# Mutating a nanobody against a bacterial PTS EIIB domain

The target was a bacterial PTS EIIB type-2 domain-containing protein, from a family that passes phosphate to incoming sugars. The nanobody's site centred on a loop with a run of hydrophobic residues, together with neighbouring lysine-bearing helices.

Target sequence: MAWEETPKPIFFERNTMSSIEAADVKKICLACEAGAGSSLMVKNSLIKKAKKAGLEVEIVHSPATQIPSDADIVVTHQGLAGVAKQSAPDNAVLIQYIMFMNDPSLNKLIKDLAEGNTITST

Starting nanobody: EVQLVESGGGLVQPGGSLRLSCAASGRTFSNYAFGWFRQAPGKGRELVASIGTSADLTYYPDSVEGRFTISRDNAKRMVYLQMNSLRAEDTAVYYCAAVDVEDEWASEYYWGQGTQVTVSS

A model of the two together, with the target as the first chain:
């Protein structure tokens, strides 16, 4: 005797993290707020590590209110995450960083891209 | 590995000041970048100051800029947060955090246990 699984109720809100396979990532947007040298440091560090890992991804930089619609990954400081979520494409993966130097979340992002892993929103 | 212990929290009136300390034990204090974070009930941890391996490489979010100052003393293995002009919204548990900048692929932050700051009249 076979049985059928009950369908999930459509009115339940699901808090699912977005994810993307490394091979599908073409564009990373660093979403920032104007002015601080720390955002330039993060951008330069990210570009340097991506190049060192042999990655062929486009890394662009924009205000958190003006994230490109074709961004696959949005990188932002935790303090800007709310603004970035409002501006980002619905399916974009969000990676949040906390430290302006050697941030483990950004290190994991580059490693996952280089190793061909699934990347999940933080 | 580094172990972090925060101190200096307490009750203070609005407009008052406190100085938090973070004692770091373990190897090679000068290789770490540090941050102060706070967490109010029901909220995530929020960065309020960071300092690089150089003492002049600092960052503050708008909510505390001009009121909070991070500093470090490598000889004493201490990180400090001077908090001035305190407001009720600064009430939180304050945490010290560190990352080893010489570990090129650091995979985690080191965290202290936190110290409570309460700003109330």
């Amino acid at each position: 005797m076979a049985w059928e699984e009950t369908p999930k109720p459509i009115f339940f809100e699901r808090n699912t993290m977005s994810s993307i396979e490394a091979a599908d990532v073409k564009k990373i947007c660093l979403a920032c707020e104007a002015g601080a040298g720390s955002s330039l440091m993060v951008k330069n560090s990210l570009i340097k590590k991506a190049k060192k890992a042999g990655l062929e991804v486009e890394i662009v930089h924009s205000p958190a209110t003006q994230i490109p619609s074709d961004a696959d990954i949005v990188v932002t400081h935790q303090g800007l995450a709310g603004v970035a979520k409002q501006s980002a494409p619905d399916n974009a993966v969000l990676i949040q960083y906390i430290m302006f130097m050697n941030d483990p979340s950004l290190n994991k992002l580059i490693k996952d891209l280089a190793e061909g892993n699934t990347i999940t929103s933080t | 590995e580094v172990q972090l212990v925060e101190s200096g929290g307490g009750l203070v009136q609005p407009g008052g000041s406190l100085r938090l300390s973070c004692a770091a034990s373990g190897r090679t204090f000068s290789n770490y970048a540090f941050g102060w974070f706070r967490q109010a009930p029901g909220k995530g941890r929020e960065l309020v100051a960071s300092i690089g391996t150089s003492a002049d490489l600092t960052y503050y979010p708008d909510s505390v800029e001009g009121r909070f100052t991070i500093s470090r003393d490598n000889a004493k293995r201490m990180v400090y947060l001077q908090m001035n002009s305190l407001r009720a919204e600064d009430t939180a548990v304050y945490y010290c955090a560190a990352v080893d900048v010489e570990d090129e692929w650091a995979s985690e932050y080191y965290w202290g246990q936190g110290t409570q700051v309460t700003v109330s009249s």

Residues are numbered sequentially along each chain, not by an antibody scheme. At the start, the binder's framework, CDR2 and CDR3 all met the target loop running from Ile98 to Asp103. CDR3 also reached the helical target residues Lys49, Lys52, Pro104, Asn107, Ile110 and Lys111.

Nothing here was measured: the structures were predicted, and every statement about binding was inferred from them. Each mutant was built on, and compared with, the best design so far, which I call the incumbent.

## p.Ser107Met + p.Glu108Leu

Binder Ser107 and Glu108, both in CDR3, only grazed target Pro104. Once the two mutations were made, the binder was predicted to grip the target more tightly than the starting design did, and it became the incumbent.

Met107 lay against target Asn107, Lys108 and Lys111, while Leu108 still hardly reached Pro104. Framework Phe37 also gained contact with target Met99. A flexible methionine plausibly suited the hydrocarbon stems of those lysines, although this mutant could not apportion credit between the two changes.

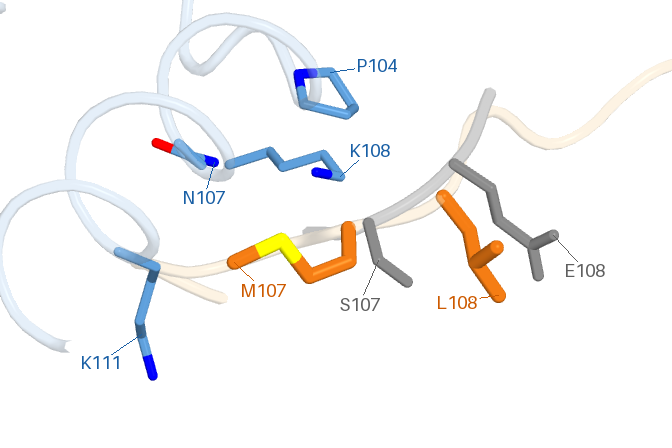
Mutations p.Ser107Met + p.Glu108Leu, with old side chains gray, new ones orange, and target Pro104, Asn107, Lys108 and Lys111 blue. Dashes in these pictures mark polar contacts in a single prediction; the description keeps to bonds found in a majority of the models.

## p.Ala106Gln

In CDR3, Ala106 made a backbone hydrogen bond to target Asn107. Due to the mutation, the modelled interaction was reinforced, and Gln106 was carried forward.

The backbone bond remained, and the changes appeared elsewhere. Binder Leu47, Thr53 and Leu57 picked up target Ile98, Met101 and Phe100, respectively, while binder Phe37, Val99 and Tyr109 let go of target Met99, Asn102 and Ile98. The nanobody may have settled differently over the hydrophobic loop, but no new glutamine contact explained the gain.

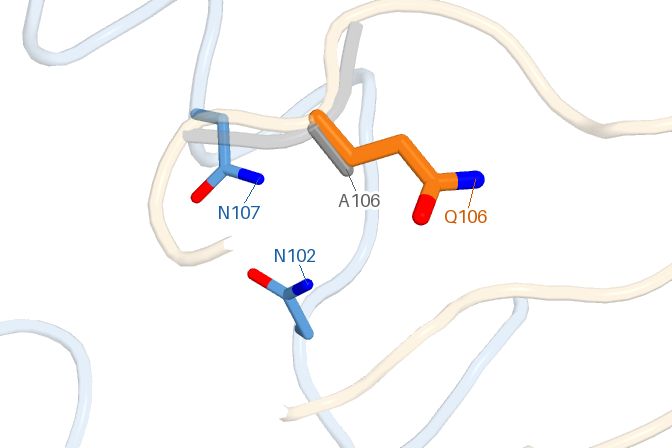
Mutation p.Ala106Gln beside target Asn102 and Asn107.

## p.Val99Trp + p.Glu104Thr

CDR3 Val99 rested on target Met99 and Pro104. Binder Glu104 formed a salt bridge with target Lys52 and backbone hydrogen bonds to Lys49 and Asn107. Following these mutations, the complex was predicted to be far less stable, so the incumbent stayed.

No reliable binding pose emerged. Tryptophan may have been too bulky for the valine's space, and threonine had no charge to offer the lysine. Either or both could have been responsible.

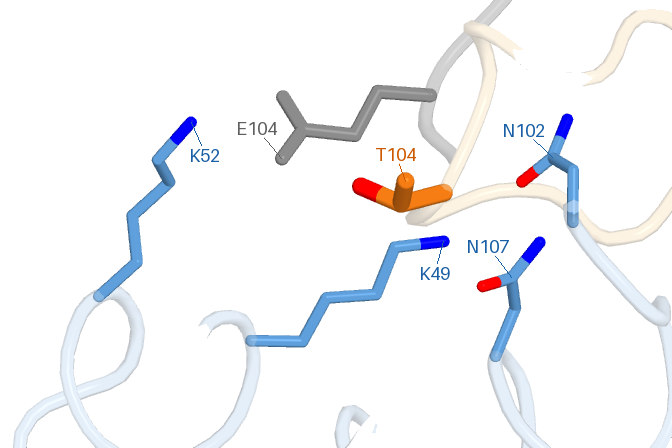
Mutation p.Glu104Thr overlaid on the incumbent's pose, with target Lys49, Lys52, Asn102 and Asn107.

## p.Met107Phe

CDR3 Met107 lay along target Asn107, Lys108 and Lys111. The model said that phenylalanine greatly weakened the interface, and methionine was kept.

The mutant could not be placed on the target with confidence. Hydrophobicity alone was apparently insufficient: a rigid ring probably could not follow the helix surface as an unbranched chain could.

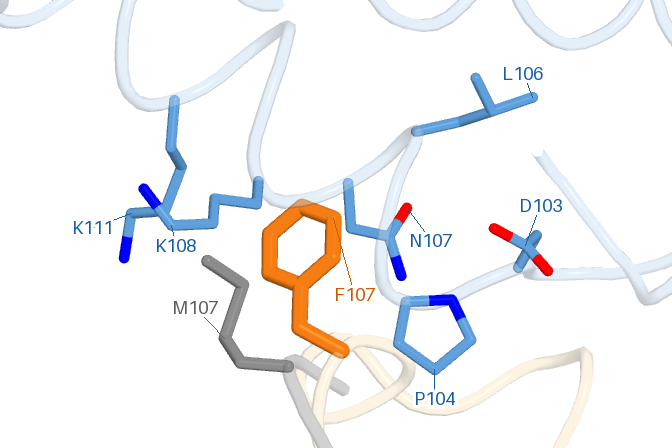
Mutation p.Met107Phe overlaid on the incumbent's pose, near target Pro104, Asn107, Lys108 and Lys111.

## p.Trp105Val

CDR3 Trp105 sat among target Lys49, Asn107, Ile110 and Lys111. Predicted affinity after the change to valine stood far below that of the incumbent, which was retained.

The prediction gave no trustworthy arrangement of the complex. The broad indole had spanned residues from two helices, and a short, branched side chain presumably could not cover that distance.

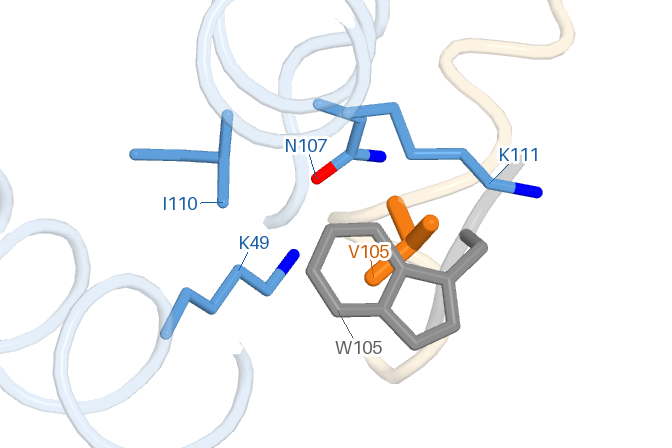
Mutation p.Trp105Val overlaid on the incumbent's pose, with target Lys49, Asn107, Ile110 and Lys111.

## p.Ala33Ile

Ala33, in CDR1, just brushed target Met99. Once it became isoleucine, the binder was expected to grip far more loosely than the incumbent did, and the mutation was dropped.

There was no dependable pose to inspect. A light contact need not mean spare room, and the larger, beta-branched residue may have crowded either the target loop or the binder's own loops.

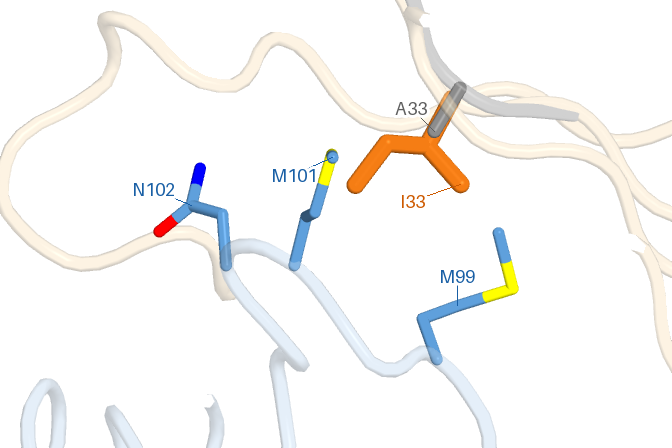
Mutation p.Ala33Ile overlaid on the incumbent's pose, near target Met99, Met101 and Asn102.

## p.Leu108Asp

CDR3 Leu108, introduced alongside Met107, made only glancing contact with target Pro104. Due to the switch to aspartate, the computed interaction was reinforced, and this mutant took over as incumbent.

Asp108 was just as marginal a contact, while binder Tyr59 moved from target Phe100 to Gly79. These contacts did not clearly explain the improvement. A small charged residue may have suited a position with little target surface to bury. If so, the earlier replacement of glutamate by leucine may simply have been a passenger.

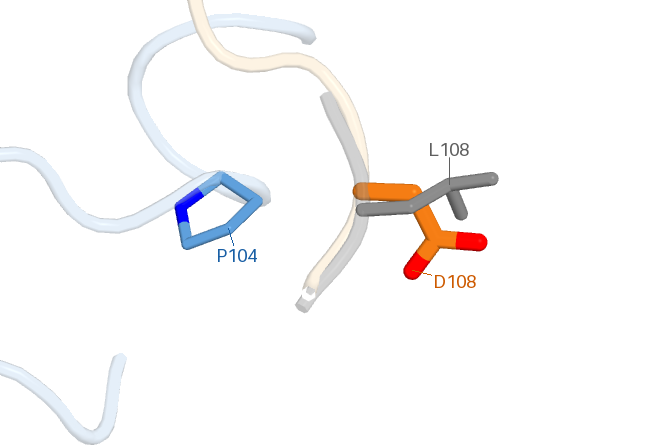
Mutation p.Leu108Asp beside target Pro104.

## p.Tyr109Asp

CDR3 Tyr109 leaned on target Met99 and Pro104. Following its mutation to aspartate, the modelled complex was much less stable, and tyrosine stayed.

The binder's placement became uncertain. The likely problem was trading an aromatic face for a short carboxylate, which would be costly to strip of water next to two nonpolar residues.

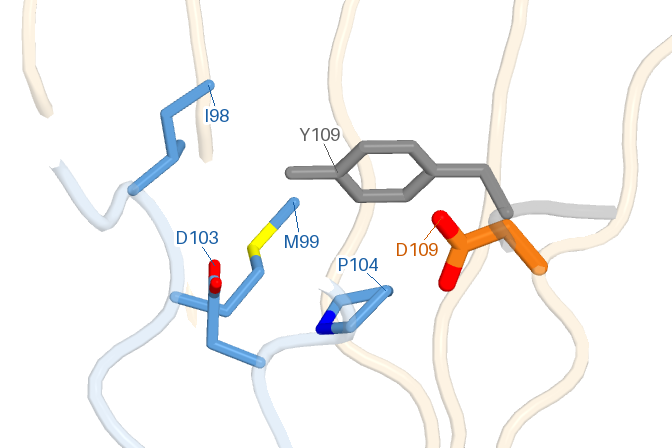
Mutation p.Tyr109Asp overlaid on the incumbent's pose, with target Ile98, Met99, Asp103 and Pro104.

## p.Asp103Glu

The binder's Asp103, in CDR3, made a backbone hydrogen bond to target Asn102. According to the model, glutamate left the interface about as strong as before, so the incumbent was unchanged.

Glu103 kept that bond, although binder Glu104 lost its backbone bond to target Asn107. An extra methylene probably mattered little because the contact at this position ran through the main chain.

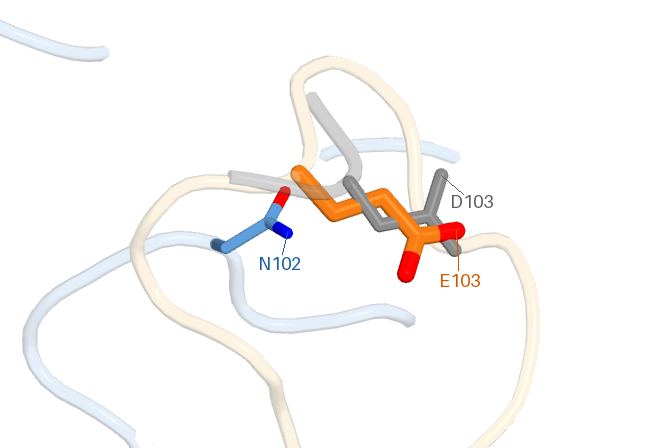
Mutation p.Asp103Glu beside target Asn102.

## p.Gln106Leu

CDR3 Gln106 held a backbone hydrogen bond to target Asn107. Computed affinity after the leucine substitution stood below that of the incumbent, and glutamine was retained.

The bond survived and no other contacts changed, leaving the cause unclear. Since glutamine had also outperformed alanine, the position may have preferred a polar side chain.

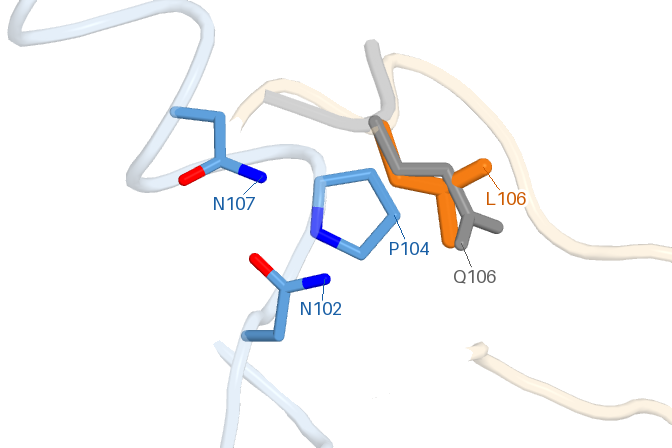
Mutation p.Gln106Leu near target Asn102, Pro104 and Asn107.

## p.Thr53Gly + p.Trp105Phe

CDR2 Thr53 touched target Met101, and CDR3 Trp105 nestled against target Lys49, Asn107, Ile110 and Lys111. With both mutations made, the binder was predicted to hold the target far more loosely than the incumbent did. Neither was kept.

Neither new residue maintained a contact with the target. Binder Glu104 lost its backbone bond to target Lys49, though binder Ser50 gained contact with target Met99. Both mutations removed packing surface, so both could have contributed.

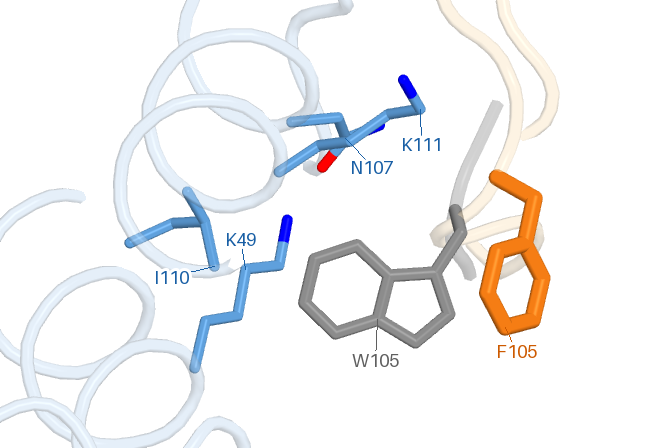
The p.Trp105Phe mutation of the pair, with target Lys49, Asn107, Ile110 and Lys111.

## p.Trp105Phe

Here binder Thr53 stayed, and only Trp105, on the target's helical patch, was changed. Due to this mutation, the predicted interaction was undermined, and the incumbent remained.

Phe105 again found no lasting contact, and binder Glu104 lost its backbone bonds to target Lys49 and Asn107. New packing of binder Ser50 on target Met99 and binder Val99 on target Asn102 did not compensate. The smaller ring seemed unable to anchor this stretch of CDR3. The double mutant's larger drop suggested that losing Thr53 had carried its own cost, at least alongside Phe105.

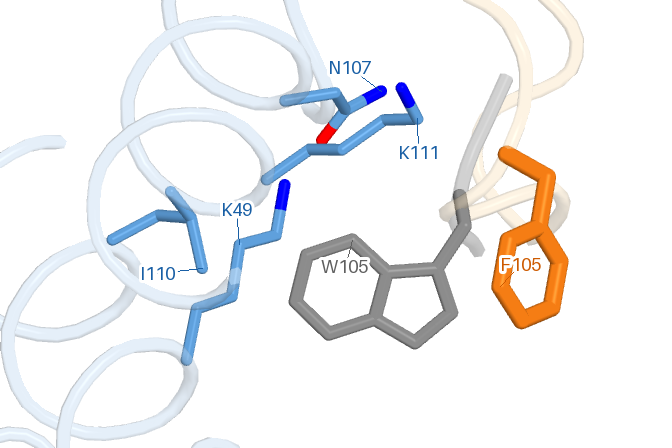
Mutation p.Trp105Phe alone, with target Lys49, Asn107, Ile110 and Lys111.

## p.Ser50Gly

CDR2 Ser50 scarcely reached target Ile98. Following the change to glycine, the complex was computed to be far less stable, and serine was kept.

Gly50 had no consistent target contact. Binder Leu57 lost target Phe100, binder Tyr59 shifted from target Gly79 to Phe100, and binder Tyr109 regained target Ile98. The serine's faint contact could hardly account for so large a drop. It may instead have supported the shape of CDR2, which glycine would make more flexible.

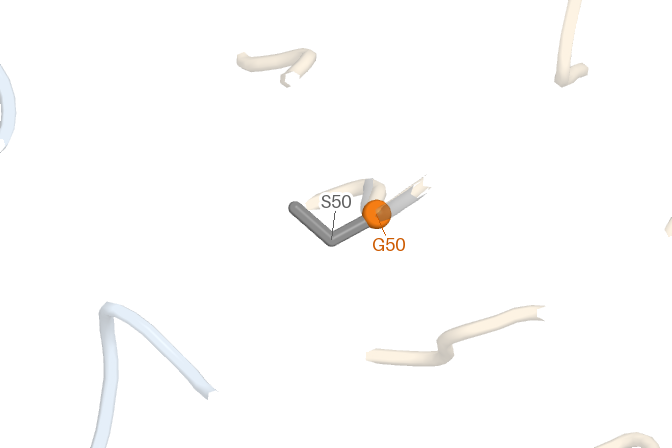
Mutation p.Ser50Gly, with the incumbent overlaid on the mutant's pose and no target residue near enough to draw.

## p.Asp103Asn

This mutation removed the charge from CDR3 Asp103, the backbone partner of target Asn102. The model said it left the interface intact, with no clear advantage, so aspartate stayed.

Asn103 made the same bond, and nothing else changed. Together with the glutamate result, this suggested that neither charge nor exact length was critical here.

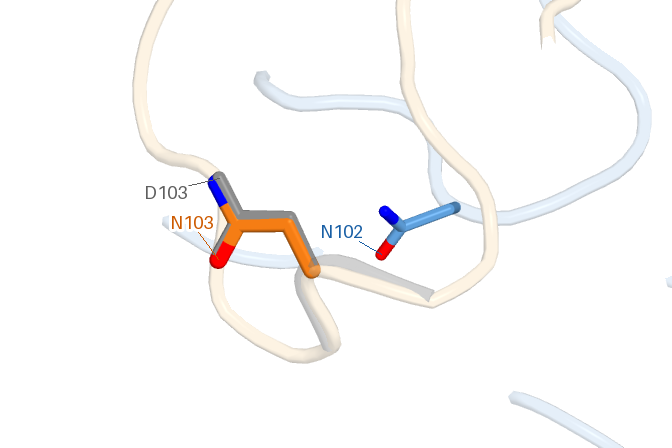
Mutation p.Asp103Asn beside target Asn102.

## p.Gln106Ala + p.Met107Asp

In CDR3, Gln106 had its backbone bond to target Asn107, while Met107 covered target Asn107, Lys108 and Lys111. Expected affinity after both mutations stood far below that of the incumbent, and the pair was discarded.

No convincing pose was found. Aspartate might look attractive beside lysines, but it probably could not replace methionine's packing along their stems. The return to alanine also undid an earlier gain, so the blame could not be assigned to aspartate alone.

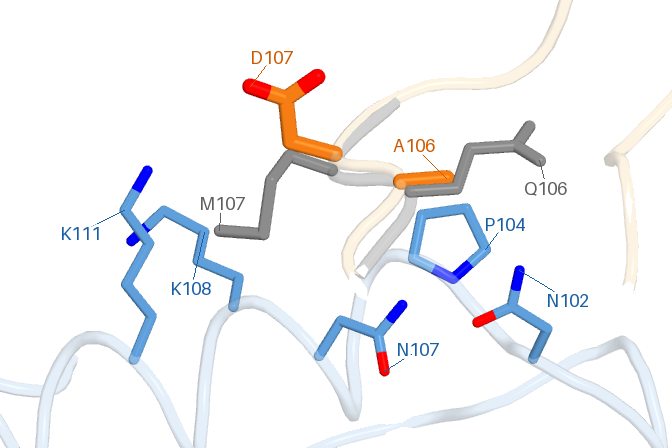
Mutations p.Gln106Ala + p.Met107Asp near target Asn102, Pro104, Asn107, Lys108 and Lys111.

## p.Trp105Tyr

Tyrosine replaced the CDR3 indole that lay against target Lys49, Asn107, Ile110 and Lys111. Once this mutation was made, the binder was predicted to grip more loosely than the incumbent did, and tryptophan was retained.

Tyr105 made no persistent contact, and binder Glu104 lost its backbone bond to target Lys49. Binder Leu57 moved from target Phe100 to Met101, binder Tyr59 moved from target Gly79 to Phe100, and binder Tyr109 gained target Ile98. As with phenylalanine, a single ring was probably too small, although both aromatics fared better than valine had.

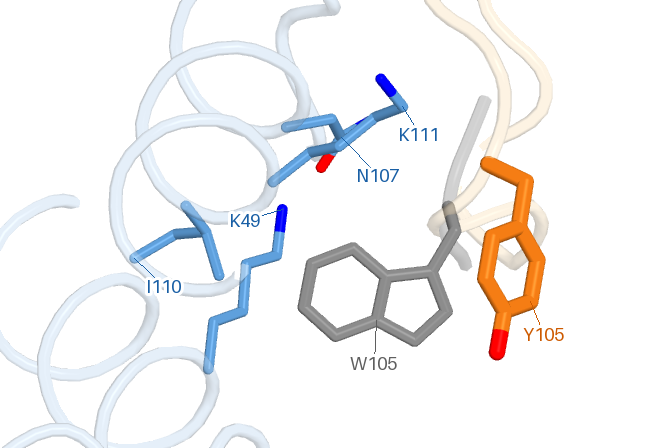
Mutation p.Trp105Tyr with target Lys49, Asn107, Ile110 and Lys111.

## The resulting design: p.Ala106Gln + p.Ser107Met + p.Glu108Asp

The best design overall was the incumbent established by p.Leu108Asp. It differed from the start at three adjacent CDR3 positions and was predicted to bind far better, with a confidently modelled interface.

Final nanobody: EVQLVESGGGLVQPGGSLRLSCAASGRTFSNYAFGWFRQAPGKGRELVASIGTSADLTYYPDSVEGRFTISRDNAKRMVYLQMNSLRAEDTAVYYCAAVDVEDEWQMDYYWGQGTQVTVSS

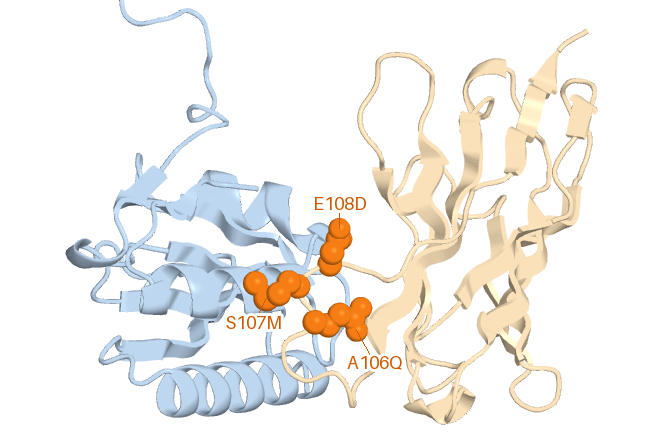
The whole final complex, with the target pale blue, the binder pale orange, and side chains that differ from the start as orange spheres.

## What this target wanted from a binder

On the target's helices, the predictions favored a broad tryptophan at binder position 105 and a flexible methionine at 107, both lying against lysine-rich surface. Binder Glu104 supplied a salt bridge to target Lys52, though it was never mutated alone. Glutamine was preferred at binder position 106 and aspartate over leucine at 108, while 103 accepted aspartate, glutamate or asparagine.

Around the hydrophobic loop, the favored design kept compact Val99 and aromatic Tyr109 against target Met99 and Pro104. Binder Phe37 and Leu47 covered target Ile98, binder Leu57 met target Phe100, and binder Thr53 and Val101 met target Met101. Backbone bonds tied CDR3 to target Asn102. Small Ala33 and Ser50 in the binder were best left alone despite their faint contacts.

The predictions argued against shrinking binder residue 105, placing phenylalanine at 107, replacing the ring at 109 with an acid, adding branched bulk at 33 or putting glycine at 50. Tryptophan at 99, threonine at 104, aspartate at 107 and glycine at 53 also looked unfavorable, but each was seen only as part of a pair.